User: The target is the KIND domain of mouse FERM and PDZ domain-containing protein 2: VTLASALQVRGEALSEEEIWSLLSLAAERLLEDLRNDSSDYVVCPWSLLLSAAGGLSFQDHVSHIEAAPFKAPELLQGSNEEGQPDASQMHVYSLGMTLYWSAGFRVPPNQPLQLQEPVHSLLLAMCEDQPRRRQPLQAVLEACRIHQEEVAVYPAPASLHISRLVGLVLGTISEVERRVVEE

The starting binder is this nanobody: QVQLQESGGGLVQAGGSLRLSCAASGSTLGYYTLGWYRQAPGKEREFVAAIMFFDKITYRDSVKGRFTISRDNAKNTVYLQMNSLKPEDTAVYYCAAGDPNSARPPAYWGQGTQVTVSS

The two are predicted to dock like this:
Amino acid sequence: VTLASALQVRGEALSEEEIWSLLSLAAERLLEDLRNDSSDYVVCPWSLLLSAAGGLSFQDHVSHIEAAPFKAPELLQGSNEEGQPDASQMHVYSLGMTLYWSAGFRVPPNQPLQLQEPVHSLLLAMCEDQPRRRQPLQAVLEACRIHQEEVAVYPAPASLHISRLVGLVLGTISEVERRVVEE
Amino acid sequence: QVQLQESGGGLVQAGGSLRLSCAASGSTLGYYTLGWYRQAPGKEREFVAAIMFFDKITYRDSVKGRFTISRDNAKNTVYLQMNSLKPEDTAVYYCAAGDPNSARPPAYWGQGTQVTVSS
């Protein structure tokens, strides 16, 4: 399922624990895809795929209309300056935008997001317009590692939180389909 | 349900300016991603600008520095200030809102307003 579909079916924003889980799995997947030269996609709520096994991947079958608000600003600039856009930095921006959007999903406009430090500041740092000010992918991974050490008393892996989210979503869909058949 | 109505289009000479407005009714826009899209005859609809509910703004490369998106939540309105207009900016401009309950944003579209830039 896509992240967008999971949010739509569940009907509420991602929890902080889910944000950390997605951040860890997505950053690791981005690193792998960059190394394999297979990261030709835009990270957004419709390109981010979650599996029942707790896996995460990205797809490139997303319309430019859906993806455009999540694209890094340097993709949209003229090239009057030295320095080619860095694929890693562009993906960090899109991931930050995606997760921040997910944290605000259906949150009323007068209410603060339910994000605590350090994750709130980390997501904002990933969304920096200037690539040199933006948190690099390796720093995102290190922040995830530090967070995992701080919560080590409760050793739930990131894939388990994702499996639970996907399991809830798939269970809801099946229940709706069963009710339609019985009536 | 959100209904969007654009206004402010018209005919303008190259180098001129226009300000588009998009008034919303039926719901508050405060948590929606708001955007402007355009479509020239015989071409696909294309992204122009968006403002996220947390005020992060994204522009199409060809309009950056010339166009400014903004919103006024008290008036339930999103704006597009268009400066230094060029003939290639000629299109129908659509306001759009991303509904967090939809799998495919934008979920809500206005009817469009024509912008024509003459040389």
């Amino acid at each position: 399922v896509t992240l967008a579909s999971a949010l739509q079916v569940r009907g509420e924003a991602l929890s902080e624990e889910e944000i950390w889980s997605l951040l860890s799995l997505a950053a690791e997947r981005l690193l792998e895809d960059l190394r394999n030269d297979s990261s030709d996609y835009v990270v957004c709520p419709w390109s981010l795929l979650l599996s029942a096994a707790g896996g995460l991947s990205f797809q490139d079958h997303v319309s430019h209309i859906e993806a455009a608000p999540f694209k890094a600003p340097e993709l949209l600039q003229g090239s009057n300056e030295e320095g080619q856009p860095d694929a890693s930095q562009m993906h960090v921006y899109s991931l930050g935008m995606t997760l921040y959007w997910s944290a605000g999903f259906r949150v009323p406009p007068n209410q603060p997001l339910q994000l605590q430090e350090p994750v709130h500041s980390l997501l904002l740092a990933m969304c920096e317009d200037q690539p040199r000010r933006r948190q690099p992918l390796q720093a995102v991974l290190e922040a995830c590692r530090i967070h995992q050490e701080e919560v080590a008393v409760y050793p739930a892996p990131a894939s388990l939180h994702i499996s639970r989210l996907v399991g809830l979503v798939l269970g809801t869909i099946s229940e709706v389909e069963r009710r339609v058949v019985e009536e | 349900q959100v209904q969007l109505q654009e206004s402010g289009g018209g005919l303008v000479q190259a180098g001129g300016s226009l300000r588009l407005s998009c008034a919303a009714s039926g719901s508050t826009l405060g948590y929606y991603t708001l955007g402007w899209y355009r479509q020239a005859p015989g071409k696909e609809r294309e992204f122009v600008a968006a403002i996220m509910f947390f005020d992060k703004i994204t522009y199409r490369d060809s309009v950056k520095g010339r166009f400014t998106i903004s919103r006024d939540n008290a008036k339930n309105t999103v704006y597009l200030q268009m400066n230094s207009l060029k003939p290639e900016d000629t299109a129908v401009y659509y306001c759009a809102a991303g509904d967090p309950n939809s799998a495919r944003p934008p979920a809500y579209w206005g009817q469009g307003t024509q912008v024509t830039v003459s040389s």

How does it sit, numbering each chain sequentially?

Advisor: In CDR2, Met52, Phe53 and Phe54 cover a hydrophobic patch including the target's Phe70, Met97 and Trp101. CDR3 lies across target Gln8, Trp46 and Phe105, while framework Tyr37 and Trp109 rest against target Ile65. All structures and outcomes here are computed, with no experiment behind them.

User: What does swapping the binder's Phe53→Leu do?

Advisor: Predicted binding is reduced. The CDR2 ring lies against target Trp101 and Gly104, and the leucine candidate cannot be placed reliably. In this setting, the smaller side chain may supply too little contact.

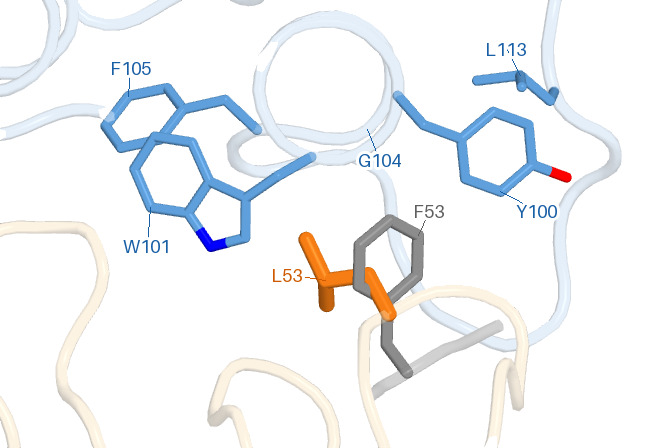
Phe53→Leu, with the old side chain gray, the new one orange, and target residues including Trp101 and Gly104 blue. The close-ups each come from a single predicted structure, whose polar contacts are dashed; the text goes by what most predictions agree on, which may be fewer bonds.

User: And Lys56→Arg?

Advisor: It reduces predicted binding. This CDR2 lysine leans on target Tyr93 and Met97, hydrogen-bonds to the Cys127 backbone and forms a salt bridge with Asp129. Arginine keeps the charge but leaves the pose uncertain, suggesting that shape matters too.

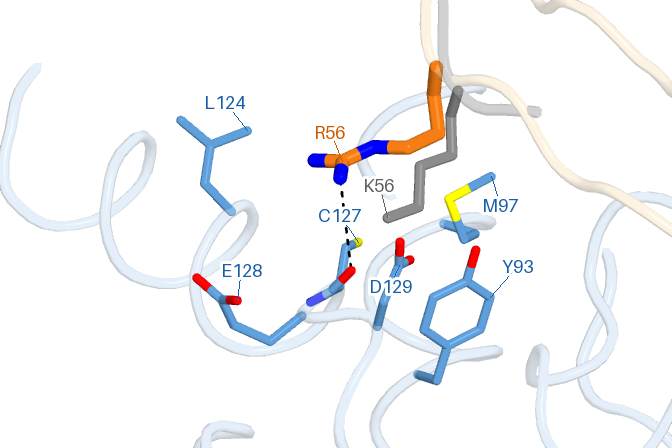
Lys56→Arg beside target Tyr93, Met97, Cys127 and Asp129.

User: What about Phe53→Gly?

Advisor: Predicted binding is reduced, and no dependable pose emerges. Glycine removes the side chain that meets target Trp101 and may also loosen CDR2.

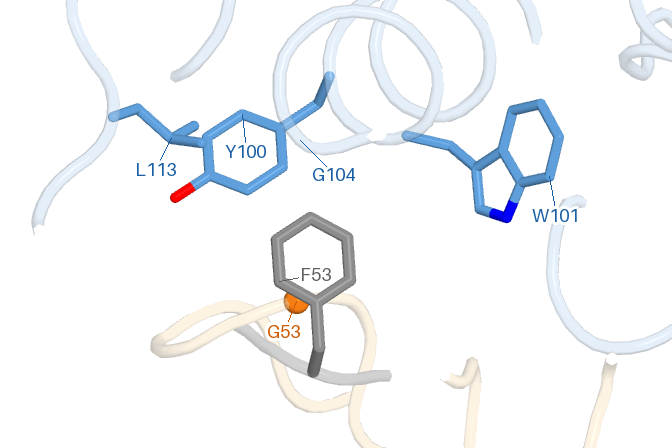
Phe53→Gly near target Tyr100, Trp101 and Gly104.

User: Met52→Thr?

Advisor: This swap reduces predicted binding. The CDR2 methionine nestles against target Phe70 and Met97, whereas the threonine candidate has no trustworthy placement. A hydroxyl probably suits that oily surface poorly.

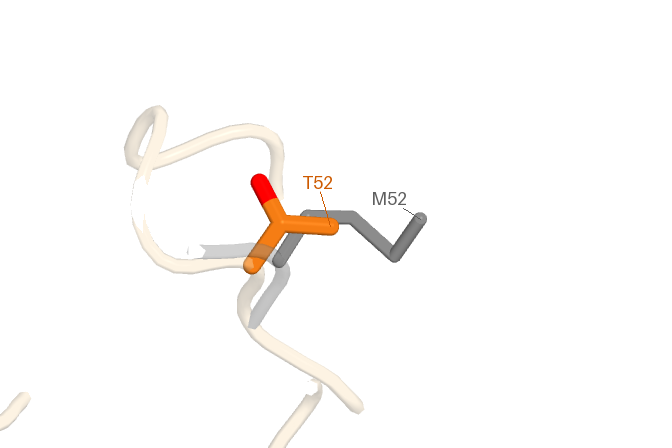
Met52→Thr, with the old binder laid onto the new pose and no target residue near enough to draw.

User: How does Arg104→Glu fare?

Advisor: Predicted binding is improved, making this the working design. The CDR3 arginine forms a salt bridge with target Glu66, while glutamate only grazes target Trp46. These contacts do not explain the gain, but the bridge is evidently dispensable.

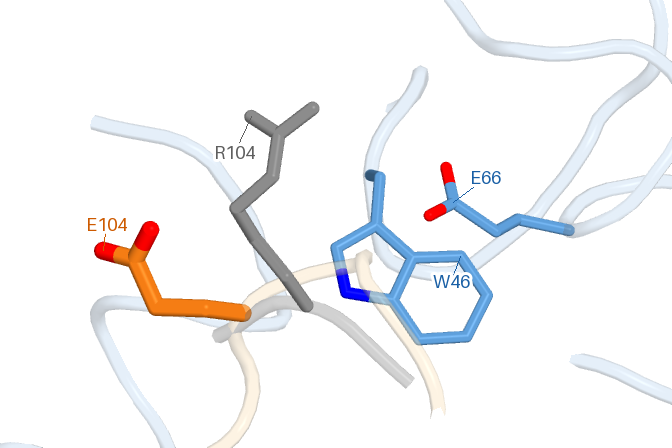
Arg104→Glu with target Trp46 and Glu66.

User: Gly98→Val/Pro106→Lys?

Advisor: The pair improves predicted binding and is carried forward. In CDR3, Val98 reaches target Trp46 where glycine has no lasting contact, and position 106 skims target Glu66 either way. Binder Thr58 gains contact with target Pro73, while binder Phe47 leaves target Ala68. Covering the tryptophan plausibly helps, though neither swap is tested alone.

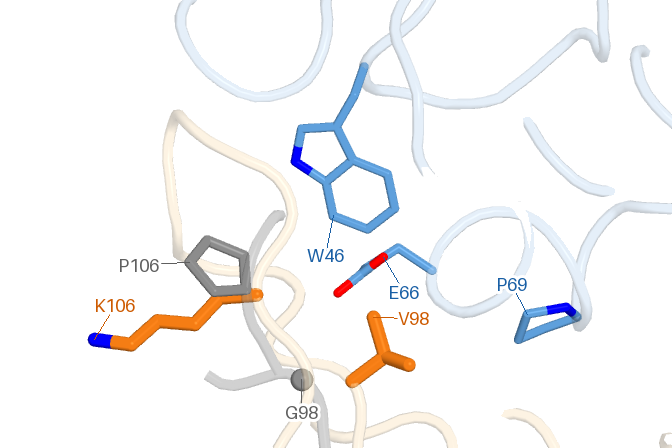
Gly98→Val/Pro106→Lys near target Trp46, Glu66 and Pro69.

User: What happens with Met52→Val?

Advisor: Predicted binding is improved, so valine joins the working design. It keeps target Met97 and trades target Phe70 for Pro69, while the binder's Phe53 picks up Phe70. Valine resembles threonine in shape, which suggests that position 52 needs nonpolar character more than length, although the two enter different backgrounds.

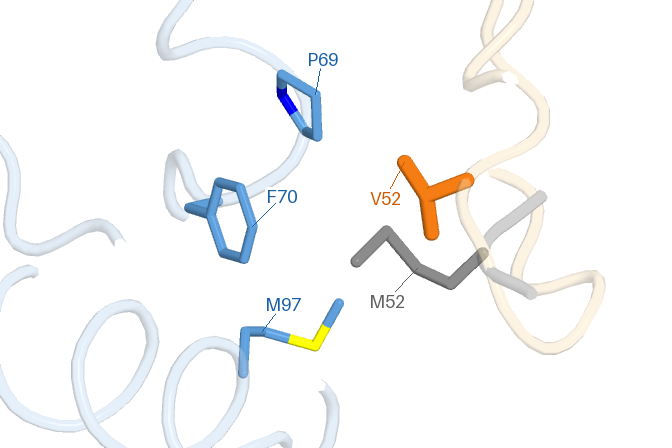
Met52→Val beside target Pro69, Phe70 and Met97.

User: Tyr31→Val/Asn101→Leu?

Advisor: Predicted binding is essentially unchanged, and neither swap is kept. In CDR1, valine meets target Pro109 as tyrosine does. In CDR3, asparagine's faint contacts give way to leucine packing against target Phe105 and a backbone hydrogen bond to target Gln8. Binder Phe54 loses target Tyr100, so gains and losses may cancel.

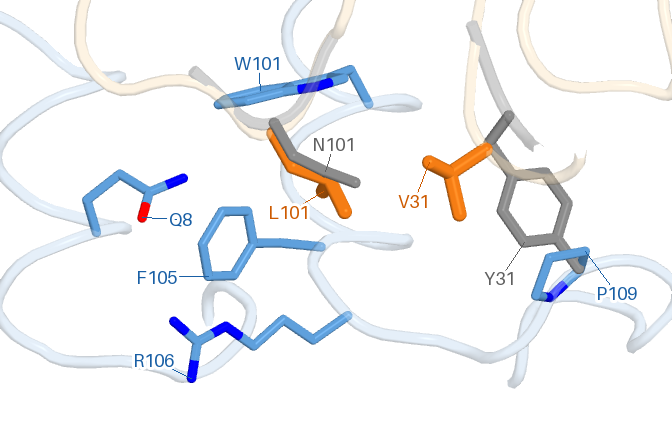
Tyr31→Val/Asn101→Leu with target Gln8, Phe105 and Pro109.

User: And Val98→Ile/Ser102→Asn/Pro105→Trp?

Advisor: Predicted binding is sharply reduced, with no reliable pose. All three original CDR3 residues engage target Trp46, Val98 and Pro105 by packing and Ser102 through its backbone. Larger replacements may crowd this spot, but the blame cannot be assigned to one.

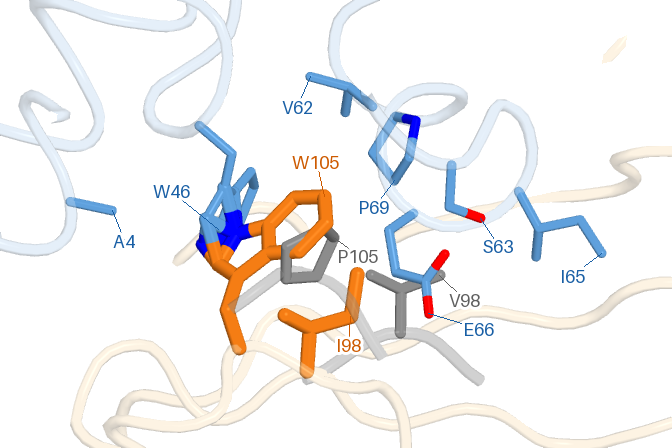
Val98→Ile/Pro105→Trp among target Trp46, Val62, Glu66 and Pro69.

User: Lys56→Val/Pro105→Asn?

Advisor: This candidate has greatly reduced predicted binding, and its placement is uncertain. Valine cannot reproduce lysine's salt bridge to target Asp129, and asparagine replaces a rigid ring resting on target Trp46 and Glu66. Either loss could matter.

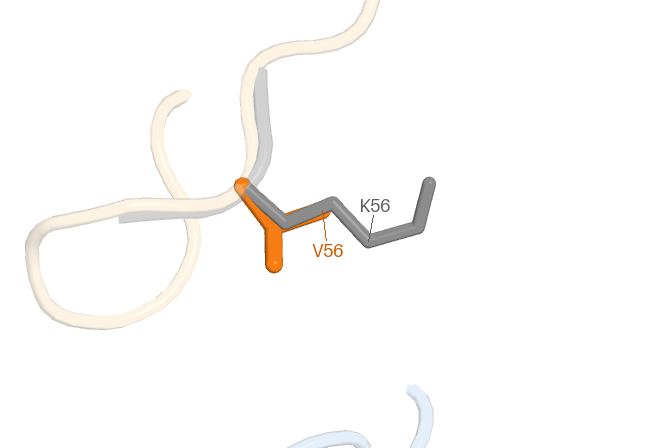
Lys56→Val, with the old binder superposed on the new pose and no target residue close enough to show.

User: What does Asp99→Asn do?

Advisor: It improves predicted binding and is kept. Either residue only brushes target Trp46, but nearby in CDR3, Asn101 gains a hydrogen bond to target Gln8 and contact with target Trp101. Removing the charge may help the loop settle.

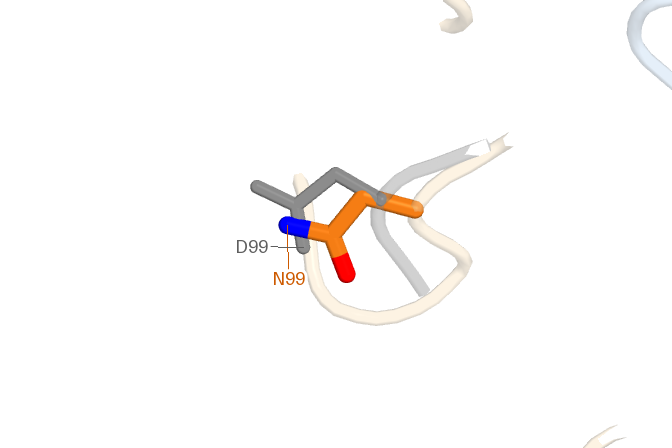
Asp99→Asn, with no target residue within drawing distance.

User: Leu34→Val/Phe53→Leu/Thr58→Ile?

Advisor: Predicted binding is improved, and all three enter the working design. Position 34 in CDR1 has no steady contact before or after. In CDR2, Leu53 keeps phenylalanine's current partners, target Pro69, Phe70, Met97 and Trp101. Ile58 retains target Pro73 and adds Leu76, a natural match for a nonpolar side chain, and framework Asp61 gains a backbone hydrogen bond with target Gln77.

Leu53 alone reduces predicted binding in the starting design, so its effect seems to depend on its surroundings. No single swap can be credited here.

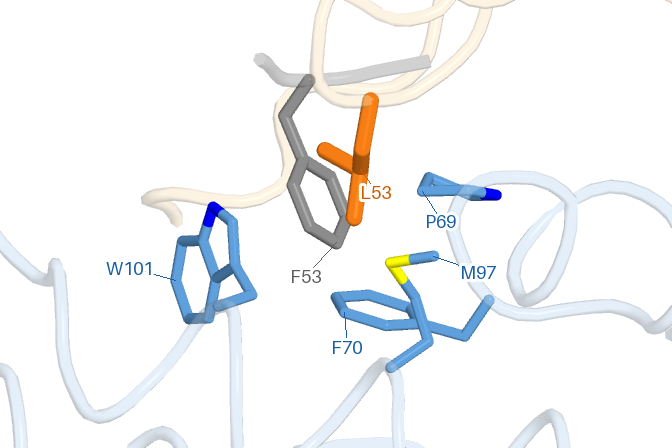
Phe53→Leu with target Pro69, Phe70, Met97 and Trp101.

User: How about Ile57→Leu/Ser102→Leu/Pro105→Ala?

Advisor: Together they reduce predicted binding. Position 57 in CDR2 stays off the target, and Leu102 preserves the backbone bond to target Trp46. Ala105 loses proline's contact with target Val62, and binder Leu53 and Phe54 both leave target Met97. Thinner packing may explain the decline.

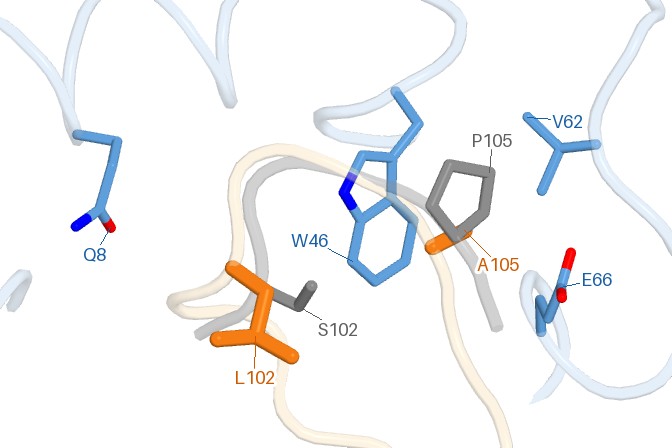
Ser102→Leu/Pro105→Ala near target Gln8, Trp46, Val62 and Glu66.

User: Lys106→Tyr?

Advisor: Predicted binding is reduced. Both side chains hardly reach target Glu66 from CDR3, so the effect may be indirect: binder Asp61 loses its hold on target Gln77, and binder Glu46 approaches the similarly charged target Glu81.

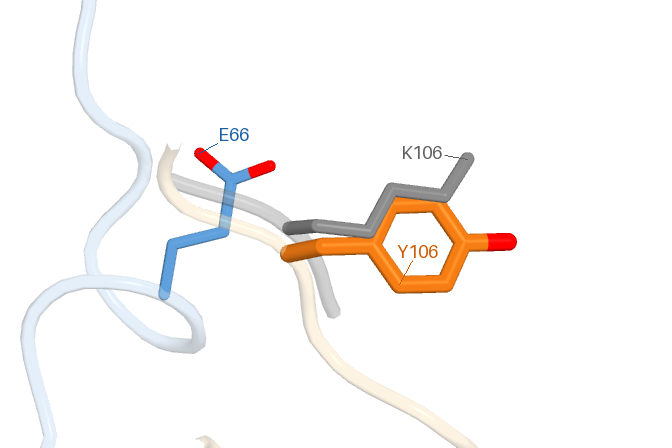
Lys106→Tyr beside target Glu66.

User: Ser102→Ile/Ala103→Thr?

Advisor: Predicted binding is much reduced. These CDR3 positions keep their contacts with target Trp46 and Gln8, and Thr103 adds a backbone bond to Trp46. However, binder Val98 loses that tryptophan, and binder Lys56 loses its hydrogen bond to target Tyr93. Adjacent branched side chains might distort the loop, though the contacts hardly explain so large a drop.

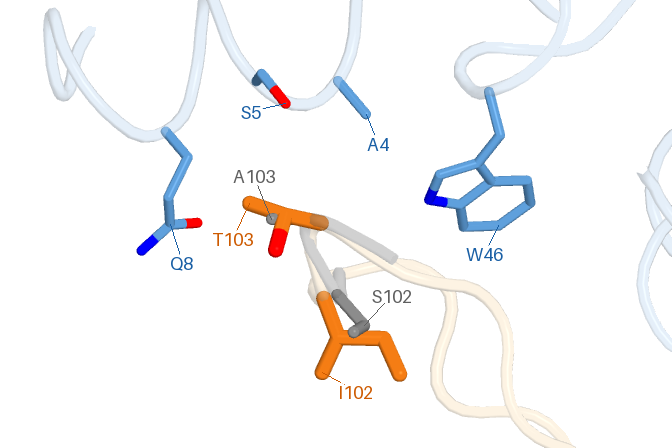
Ser102→Ile/Ala103→Thr with target Ala4, Ser5, Gln8 and Trp46.

User: Which design is best overall?

Advisor: The one carrying Leu34→Val/Met52→Val/Phe53→Leu/Thr58→Ile/Gly98→Val/Asp99→Asn/Arg104→Glu/Pro106→Lys: QVQLQESGGGLVQAGGSLRLSCAASGSTLGYYTVGWYRQAPGKEREFVAAIVLFDKIIYRDSVKGRFTISRDNAKNTVYLQMNSLKPEDTAVYYCAAVNPNSAEPKAYWGQGTQVTVSS

Its predicted binding is greatly improved over the start, and its interface is modelled with confidence.

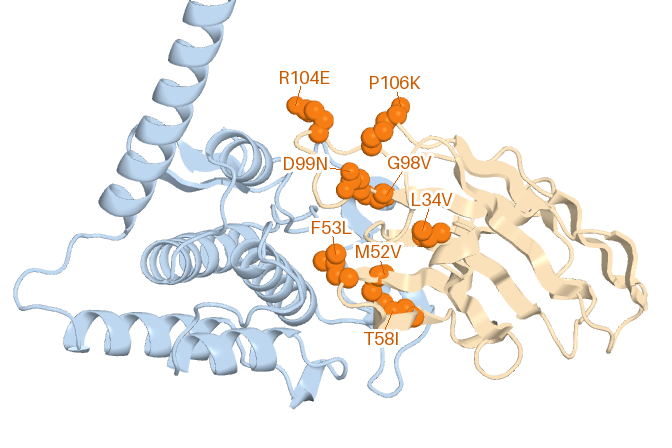
The whole final complex, with the target pale blue, the binder pale orange and the changed side chains as orange spheres.

User: What does this target want from a binder?

Advisor: The predictions favor a largely hydrophobic CDR2, with a nonpolar residue at 52, Leu53 and Phe54 over the patch around target Met97 and Trp101, and Ile58 against target Pro73 and Leu76. At its edge, they favor Lys56 pairing with target Asp129 and Tyr93.

In CDR3, they favor compact side chains: Val98 and Pro105 against target Trp46, Pro100 on target Pro69, Phe70 and Trp101, and backbone bonds from Asn101 and Ser102 to target Gln8 and Trp46. Neutral Asn99 is preferred to aspartate, and Glu104 to arginine. Framework aromatics cover target Ile65 and Leu76.

They disfavor threonine at binder position 52, glycine at 53, arginine at 56 and tyrosine at 106. Replacing Pro105 or enlarging Ser102 and Ala103 also looks risky, although that evidence comes only from combined swaps.